# Redesigning a minibinder against a halobacterial output domain

Our target is the halobacterial output domain-containing protein from Halobiforma, possibly one domain of a longer chain.

Target sequence: MVTNDCDRSPDEPLLRTERRESESILQTLVRAIAAAEGVPAAELEALYESVDAGALAELLEHADRRGTEVRVGFTVGEYDVVASLEETMTVHVYDGQ

Starting binder, our first template: SNFLWVEITSKNNIISVKLEDGKLSASVIVKDPNIPLGGEQILEITASMSRSEKAAIFRELIDMTDYYVESAEKISDNEVVIHAKKIKDENQ

Modelled complex:
């Protein structure tokens, strides 16, 4: 536990990224998680098409087409991920431990 | 821990969904103050769900943003009937 006003770890993300114009929503999610884990995004992308991240990407793509605002949060390994889809898509990754 | 939450915000309502330990729960908050609130309605599904089943549920929840909720009634432990009308701003 860090005490006083210098403790920002639980409330601040480890990283923040925005979806690029050339990326799919799944690619943005994978890039953010891969950056946090320090591994190549290509190693993660195929894995996530068959798990909850793939279903989540499909949800976000549907929302994007409809112009519906969506926020989602989930855990991956030791990280907490929050993706927000408003006018743009942003992803925040937090230390879940 | 396997925890997933989704918050869907539209002009007419806010839909919150949580998936925790295989249990899915959902609530709807109606933004229109002239519509009687049915209160929070929880649909609980305790089952392992495939990717396609999860995607179908999420798609239906997003599609509910085209509707406003008039009322909700719990029929059983596993079933809620939601009475809603599709929002029609234009004929097209």
């Amino acid at each position: 536990m860090v005490t006083n006003d210098c403790d920002r770890s639980p409330d601040e993300p480890l990283l923040r990224t925005e979806r690029r114009e050339s990326e799919s929503i799944l690619q943005t999610l994978v890039r953010a998680i891969a950056a946090a884990e320090g591994v190549p995004a290509a190693e993660l992308e195929a894995l996530y098409e068959s798990v909850d991240a793939g279903a989540l990407a499909e949800l976000l793509e549907h929302a994007d087409r409809r112009g519906t605002e969506v926020r989602v949060g989930f855990t991956v390994g030791e990280y907490d991920v929050v993706a927000s889809l408003e006018e743009t898509m942003t992803v925040h990754v937090y230390d879940g431990q | 821990s396997n925890f997933l939450w989704v918050e869907i915000t539209s002009k007419n309502n806010i839909i919150s969904v949580k998936l925790e330990d295989g249990k899915l729960s959902a609530s709807v908050i109606v933004k229109d103050p002239n519509i009687p609130l049915g209160g929070e309605q929880i649909l609980e599904i305790t089952a392992s769900m495939s990717r396609s089943e999860k995607a179908a549920i999420f798609r239906e929840l997003i599609d509910m943003t085209d509707y406003y909720v008039e009322s909700a009634e719990k029929i059983s432990d596993n079933e809620v009937v939601i009475h809603a009308k599709k929002i029609k701003d234009e004929n097209q």

Nothing here was tested at the bench: the structures and every effect on binding are computed by models.

## 1. E7→Y + R59→N

The first candidate carries two mutations. In the template, E7 sits on the binder's first strand, where it pairs backbone to backbone with the target's R71 and also forms a salt bridge with it. R59, on the binder's first helix, hydrogen-bonds to the target's H62 and rests against it.

The effect of E7→Y + R59→N on binding is predicted to be strongly detrimental, so the template stays. The model finds no pose it trusts, which leaves no new contacts to read. A likely factor is that tyrosine has no negative charge to offer R71, though the two mutations can't be separated.

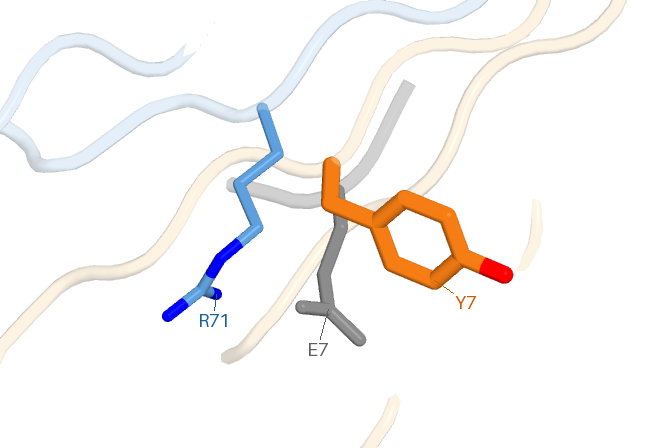
Close-up of E7→Y with the target's R71; the old side chain is gray, the new one orange and the target's residues blue. In every panel, a dashed line is a polar contact in that particular model; the discussion ignores those that don't recur across predictions.

## 2. T9→N + V30→I + A55→L

Three mutations now. T9, near the end of the first strand, pairs through its backbone with the target's E69. V30, on the third strand, has no steady contact with the target. A55, on the helix, only grazes the target's own A55 and E58.

Predicted affinity class for T9→N + V30→I + A55→L: much improved. All three mutations enter the template. N9 keeps the backbone pairing and adds a side-chain hydrogen bond to E69, while L55 now packs against the target's A55 and L56. I30 still touches nothing on the target. Leucine's larger greasy surface probably suits that patch, but the trial doesn't tell us how to share the credit.

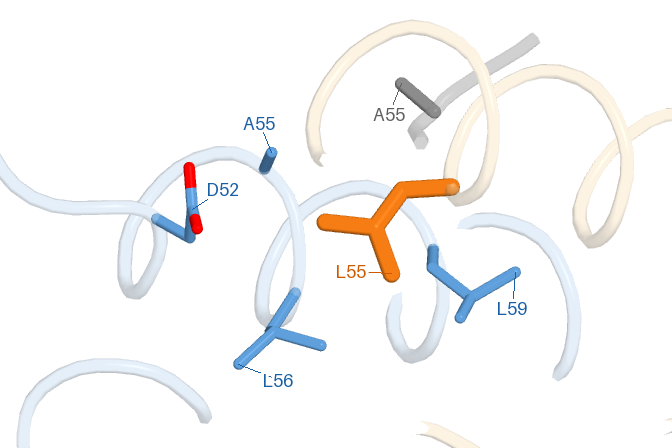
Close-up of A55→L with the target's D52, A55, L56 and L59.

## 3. V6→Y + D63→E

V6, on the first strand, packs on the target's V72. D63, on the helix, hydrogen-bonds to the target's H62, leans on it, and forms a salt bridge with the target's R66.

Predicted affinity of the binder for the target following V6→Y + D63→E, with the template as reference, decreases sharply. Neither mutation is kept. Yet Y6 still reaches V72 and adds L59, and E63 keeps both its hydrogen bond and its salt bridge, losing only the packing on H62. These contacts don't account for so large a drop. Perhaps tyrosine is simply too bulky for the space valine fills.

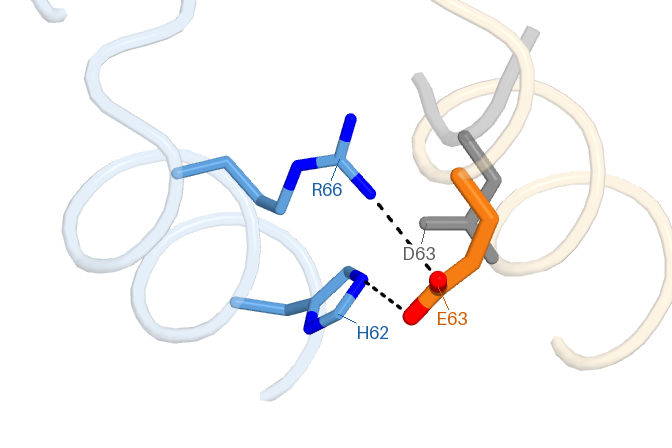
Close-up of D63→E with the target's H62 and R66.

## 4. V17→M + R59→K

V17 lies on the second strand, with no steady target contact. R59 packs on the target's H62 and sits close to R65, another positive charge.

It seems that the V17→M + R59→K variant binds the target far less strongly than the template, by prediction, and the template stands. M17 remains out of contact. K59 keeps the positive charge, still packs on H62 and even picks up the target's L59. The loss of F3's packing on the target's D80 is the only contact that goes missing, and it hardly explains the size of the effect. I'd leave this one open.

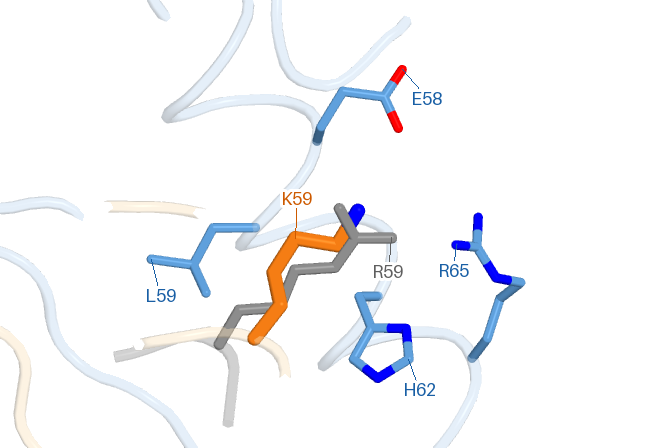
Close-up of R59→K with the target's E58, L59, H62 and R65.

## 5. I8→L + D66→T

I8, on the first strand, packs on the target's V70. D66, in the loop after the helix, forms a salt bridge with the target's R66.

The effect of I8→L + D66→T on binding is predicted to be strongly detrimental; we keep the template. Again there is no trustworthy pose, so the new contacts are unknown. Threonine is uncharged and can't replace the salt bridge to R66, which may be part of the story. Whether leucine at position 8 does harm by itself isn't shown.

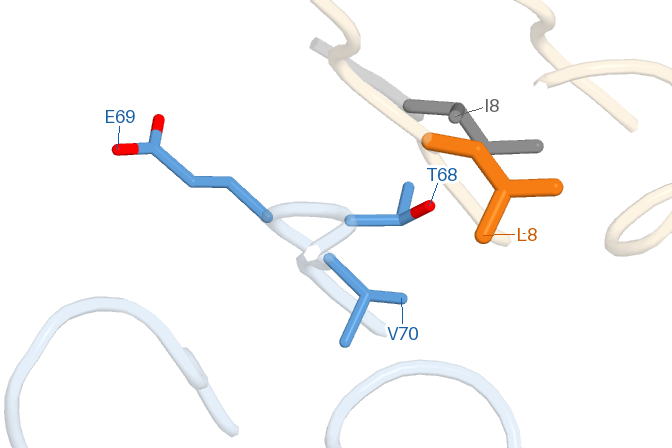
Close-up of I8→L with the target's T68, E69 and V70.

## 6. L55→Y + R59→V + I62→Y

Three helix positions change together. L55 packs on the target's A55 and L56. R59 packs on H62. I62 covers the widest ground, touching the target's L59, H62, A63, R66, T68 and V70.

Predicted affinity class for L55→Y + R59→V + I62→Y: compromised. The template is unchanged. The binder shifts its pose: Y55 only grazes the target's D52, V59 has no steady contact, and Y62 is left with H62, by packing and a hydrogen bond. Tyrosine is bulkier and more polar than isoleucine, so it is probably a poorer match for the greasy part of this surface.

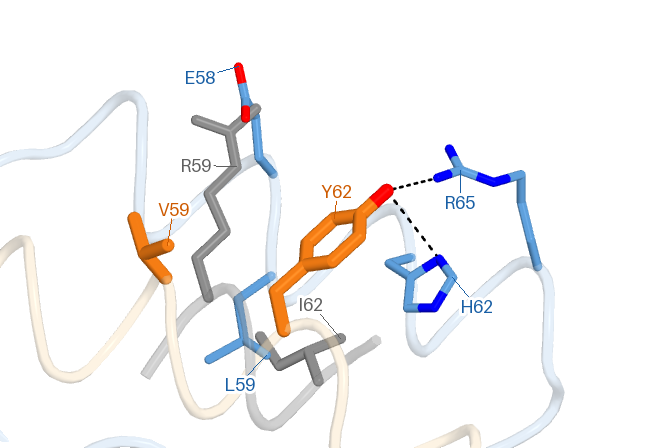
Close-up of I62→Y and R59→V with the target's E58, L59, H62 and R65.

## 7. F3→E + E7→P

F3, in the loop leading into the first strand, makes backbone hydrogen bonds to the target's T75 and packs on D80. E7 pairs with the target's R71 through the backbone, packs on it and forms a salt bridge with it.

Predicted affinity of the binder for the target following F3→E + E7→P, relative to the template, decreases sharply. Both mutations are dropped. The model gives no reliable pose. Proline carries no charge for R71 and is generally awkward within a paired strand, a plausible reason, although F3→E may contribute too.

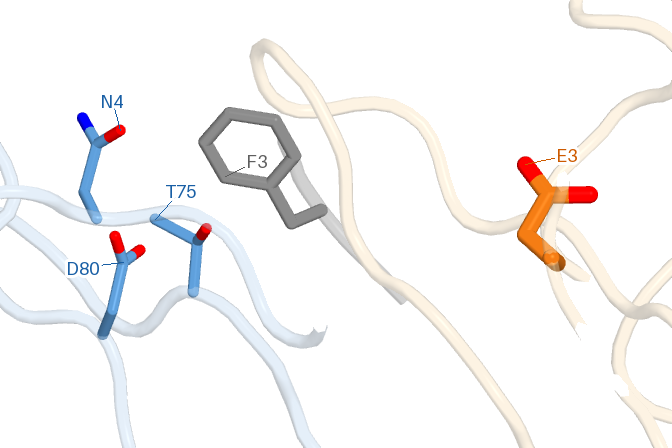
Close-up of F3→E with the target's N4, T75 and D80.

## 8. W5→P + E7→K + R51→L

W5, on the first strand, packs on the target's R71, V72, G73 and V82, and pairs with G73 through the backbone. E7 holds R71 as before. R51, at the start of the helix, packs on the target's D52 and forms a salt bridge with it.

It seems that the W5→P + E7→K + R51→L variant binds the target far less strongly than the template, according to the model. The template stays, and no confident pose comes with the candidate. Lysine at position 7 would set a positive charge against R71's own, a likely source of trouble, but three mutations share the result.

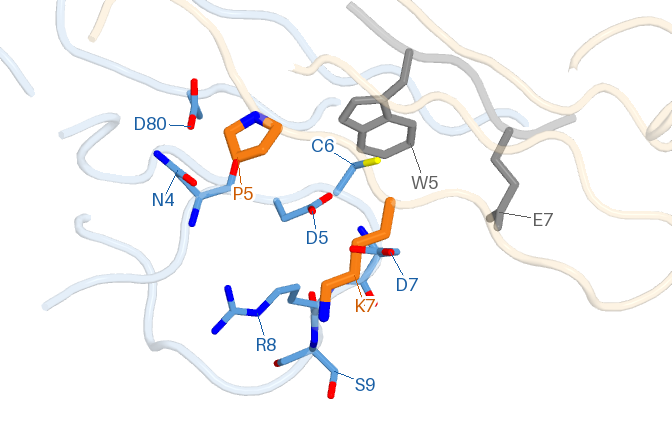
Close-up of W5→P and E7→K with the target's N4, D5, C6, D7, R8, S9 and D80.

## 9. E20→N + L55→F

E20, on the second strand, has no steady contact with the target. L55 packs on the target's A55 and L56.

The effect of E20→N + L55→F on binding is predicted to be neutral, and the template is retained. F55 keeps both contacts and reaches L59 as well. Elsewhere, though, W5 lets go of V72, I62 lets go of L59, and the binder's T65 loses a hydrogen bond to R66. The larger greasy ring seems to be tolerated here, with gains and losses perhaps offsetting each other.

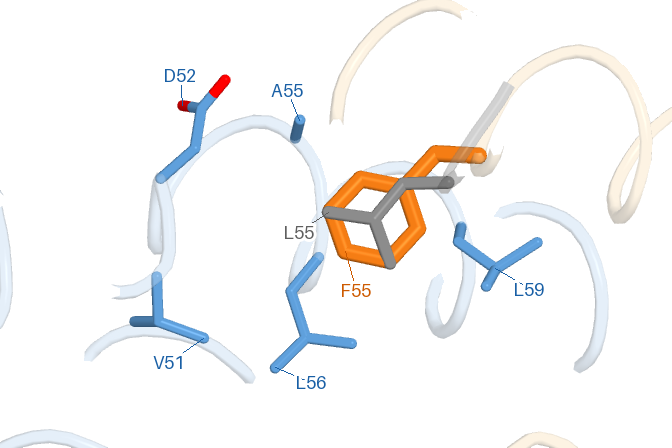
Close-up of L55→F with the target's V51, D52, A55, L56 and L59.

## 10. W5→E + R51→L

W5 still pairs with the target's G73 and packs its ring around R71, G73, V72 and V82. R51 meets the target's D52 by packing and charge.

Predicted affinity class for W5→E + R51→L: improved. Both mutations join the template. E5 keeps the backbone pairing with G73 and trades the ring's packing for a salt bridge with R71. L51 still packs on D52, without the salt bridge. The binder's V6 and L55 both gain contact with the target's L59. A negative charge is a natural partner for R71, but this pair doesn't show which mutation brings the benefit.

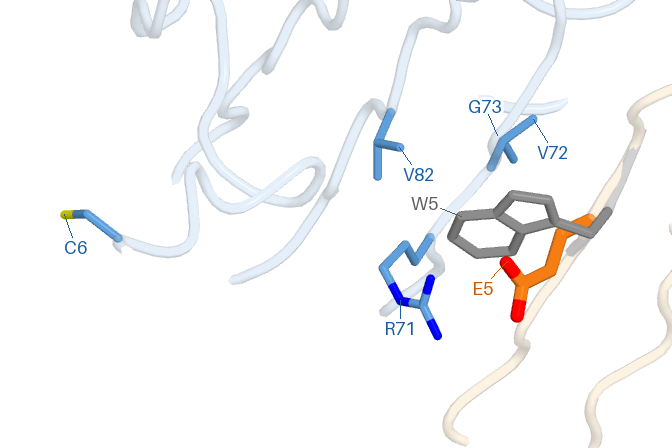
Close-up of W5→E with the target's C6, R71, V72, G73 and V82.

## 11. L4→H + N9→H

L4, at the start of the first strand, lightly touches the target's L56, G73 and F74. N9 pairs with E69 through its backbone, hydrogen-bonds to it and packs on it.

Predicted affinity of the binder for the target following L4→H + N9→H, with the template as reference, decreases sharply. The template carries on without them. No pose is reliable enough to show what either histidine does. Histidine's ring is bulkier than asparagine's side chain and may not fit as well beside E69, but that is a tentative reading.

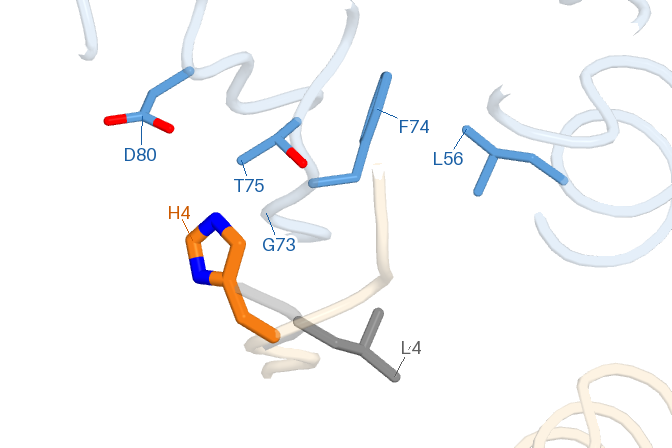
Close-up of L4→H with the target's L56, G73, F74, T75 and D80.

## 12. V6→A + L51→Y

V6 packs on the target's L59 and V72. L51 packs on D52.

It seems that the V6→A + L51→Y variant binds the target far less strongly than the template, again as modelled. We discard both mutations. With no confident pose, the contacts can't be compared. Alanine offers less greasy surface than valine to L59 and V72, which probably hurts, while the part played by Y51 stays unknown.

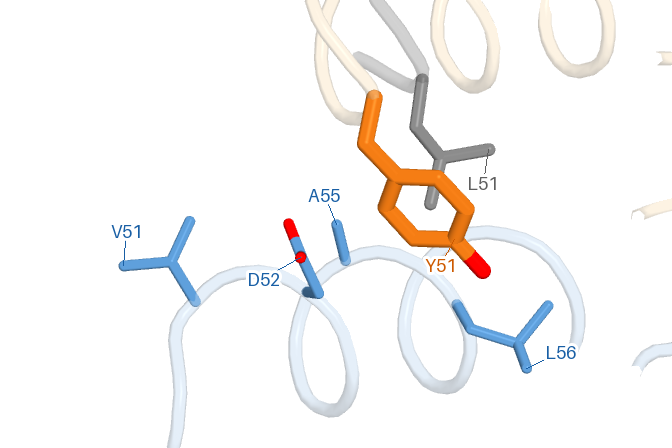
Close-up of L51→Y with the target's V51, D52, A55 and L56.

## 13. L4→K + D63→L

L4 makes only light contact with the target's L56, G73 and F74. D63 hydrogen-bonds to H62, packs on H62 and R66, and forms a salt bridge with R66.

The effect of L4→K + D63→L on binding is predicted to be neutral, so the template doesn't change. K4 forms a salt bridge with the target's D80, packs along G73, F74, T75 and D80, and pairs with G73 through the backbone. L63 keeps only packing on H62. One salt bridge is gained and another lost, which may be why the total barely moves.

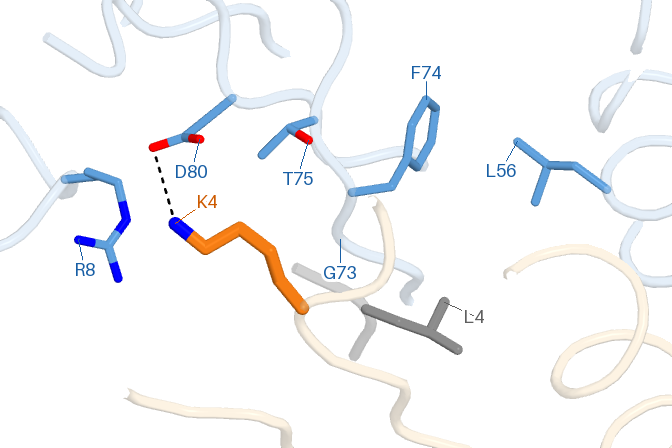
Close-up of L4→K with the target's R8, L56, G73, F74, T75 and D80.

## 14. I8→P + F58→Y

I8 packs on the target's V70 from the first strand. F58, on the helix, packs on the target's L59.

Predicted affinity class for I8→P + F58→Y: severely compromised. The template holds. No trustworthy pose emerges. Proline tends to disturb strands, and position 8 sits in the strand that lines up with the target, so it is a reasonable suspect, though not an isolated one.

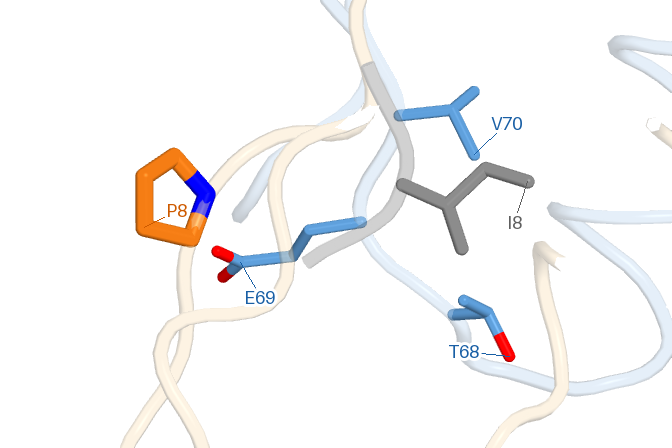
Close-up of I8→P with the target's T68, E69 and V70.

## 15. E5→A + S10→T + E90→D

E5 forms a salt bridge with R71 and pairs with G73. S10, in the loop after the strand, grazes the target's T68. E90, near the binder's far end, has no steady target contact.

Predicted affinity of the binder for the target following E5→A + S10→T + E90→D, relative to the template, is maintained. The three mutations are not adopted. A5 keeps the G73 pairing and packs on the target's C6, but the salt bridge is gone; T10 and D90 behave like their predecessors. So the charge at position 5 may matter little, perhaps because E7 already meets R71.

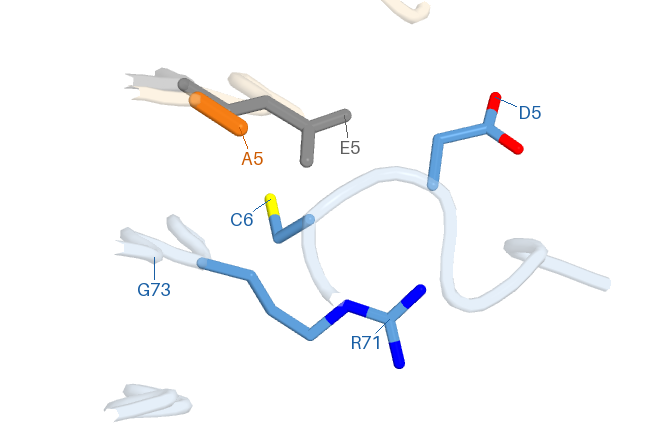
Close-up of E5→A with the target's D5, C6, R71 and G73.

## 16. F58→Y + R59→T

F58 packs on the target's L59. R59 hydrogen-bonds to H62 and packs on it, with R65's like charge nearby.

It seems that the F58→Y + R59→T variant binds the target far less strongly than the template, in the model's estimate. Neither mutation is kept. Y58 still packs on L59, and T59 still packs on H62 but without the hydrogen bond. V6 also loses L59. Tyrosine's polar hydroxyl may be less at home near greasy L59, but the surviving contacts only partly explain such a large loss.

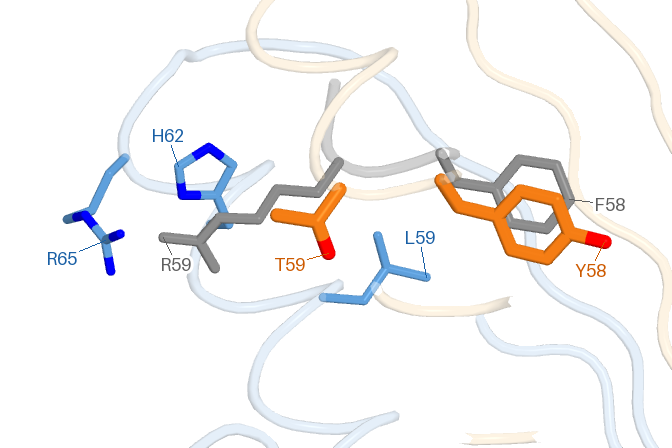
Close-up of R59→T and F58→Y with the target's L59, H62 and R65.

## 17. I35→V + E70→F

I35 lies in a loop and E70 on the fifth strand. Neither has a steady contact with the target.

The effect of I35→V + E70→F on binding is predicted to be favorable, and both mutations enter the template. V35 and F70 still don't touch the target. D63 gains a backbone hydrogen bond to R66, while N9 loses its side-chain contacts with E69 and L55 loses L59. The contacts don't explain the gain. An indirect effect through the binder's own fold is possible, but nothing here demonstrates it.

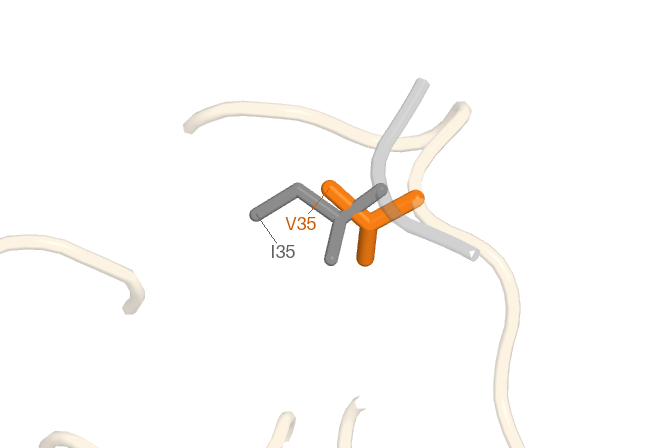
Close-up of I35→V, with no target residue close enough to be drawn.

## 18. L51→K + Y67→W

L51 packs on the target's D52. Y67, in the loop after the helix, grazes R66.

Predicted affinity class for L51→K + Y67→W: compromised. The template is kept. K51 still packs on D52, but no salt bridge appears despite the opposite charges, and W67 has no steady contact. N9 regains its side-chain contacts with E69, while L55 loses L56 and D63 loses its backbone hydrogen bond to R66. Those last two losses may outweigh the gain.

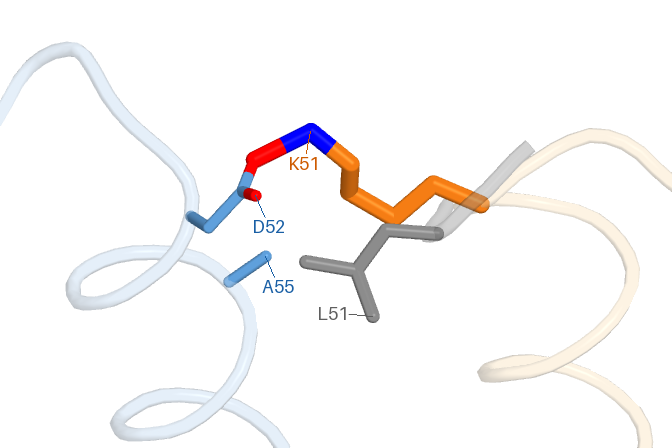
Close-up of L51→K with the target's D52 and A55.

## The design we end with

The best candidate overall is the template from the seventeenth trial. It carries T9→N, V30→I, A55→L, W5→E, R51→L, I35→V and E70→F, and is predicted to bind far more strongly than the starting design.

Final binder: SNFLEVEINSKNNIISVKLEDGKLSASVIIKDPNVPLGGEQILEITASMSLSEKLAIFRELIDMTDYYVFSAEKISDNEVVIHAKKIKDENQ

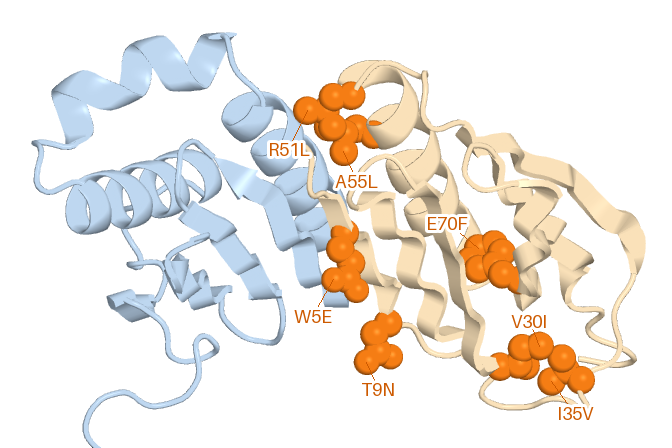
The whole final complex, with the target pale blue, the binder pale orange and the side chains that differ from the start shown as orange spheres.

## What this target wants from a binder

The predictions favor two cooperating surfaces: a first strand that pairs with the target's edge from E69 to T75, and a helix that covers L56, L59 and H62.

On the strand, keep E7, whose charge and backbone both meet R71; tyrosine, proline and lysine all appear in candidates that fare far worse, though never alone. Keep mid-sized greasy residues at 6 and 8, facing L59, V72 and V70. Position 5 is more forgiving: glutamate arrives with a gain, and alanine comes through without a clear loss. Asparagine at 9 suits E69, but histidine there is doubtful. Position 4 tolerates lysine, which can reach D80.

On the helix, the predictions favor a greasy side chain at 55, leucine or perhaps phenylalanine, along with F58 and I62. Keep R59 too: every candidate that replaces it does worse, even with lysine, for reasons the contacts leave unclear. Leucine serves well at 51. D63 binds R66 and H62, yet leucine there, alongside L4→K, costs nothing overall, so its charge looks helpful rather than essential.

What to avoid, then, is proline in the pairing strand, a positive charge facing R71, and tyrosine in the helix's greasy contacts. Most of these mutations were tried in company, so treat each lesson as a lead to test one change at a time. And since I35→V + E70→F helps without touching the target, positions away from the interface deserve a look as well.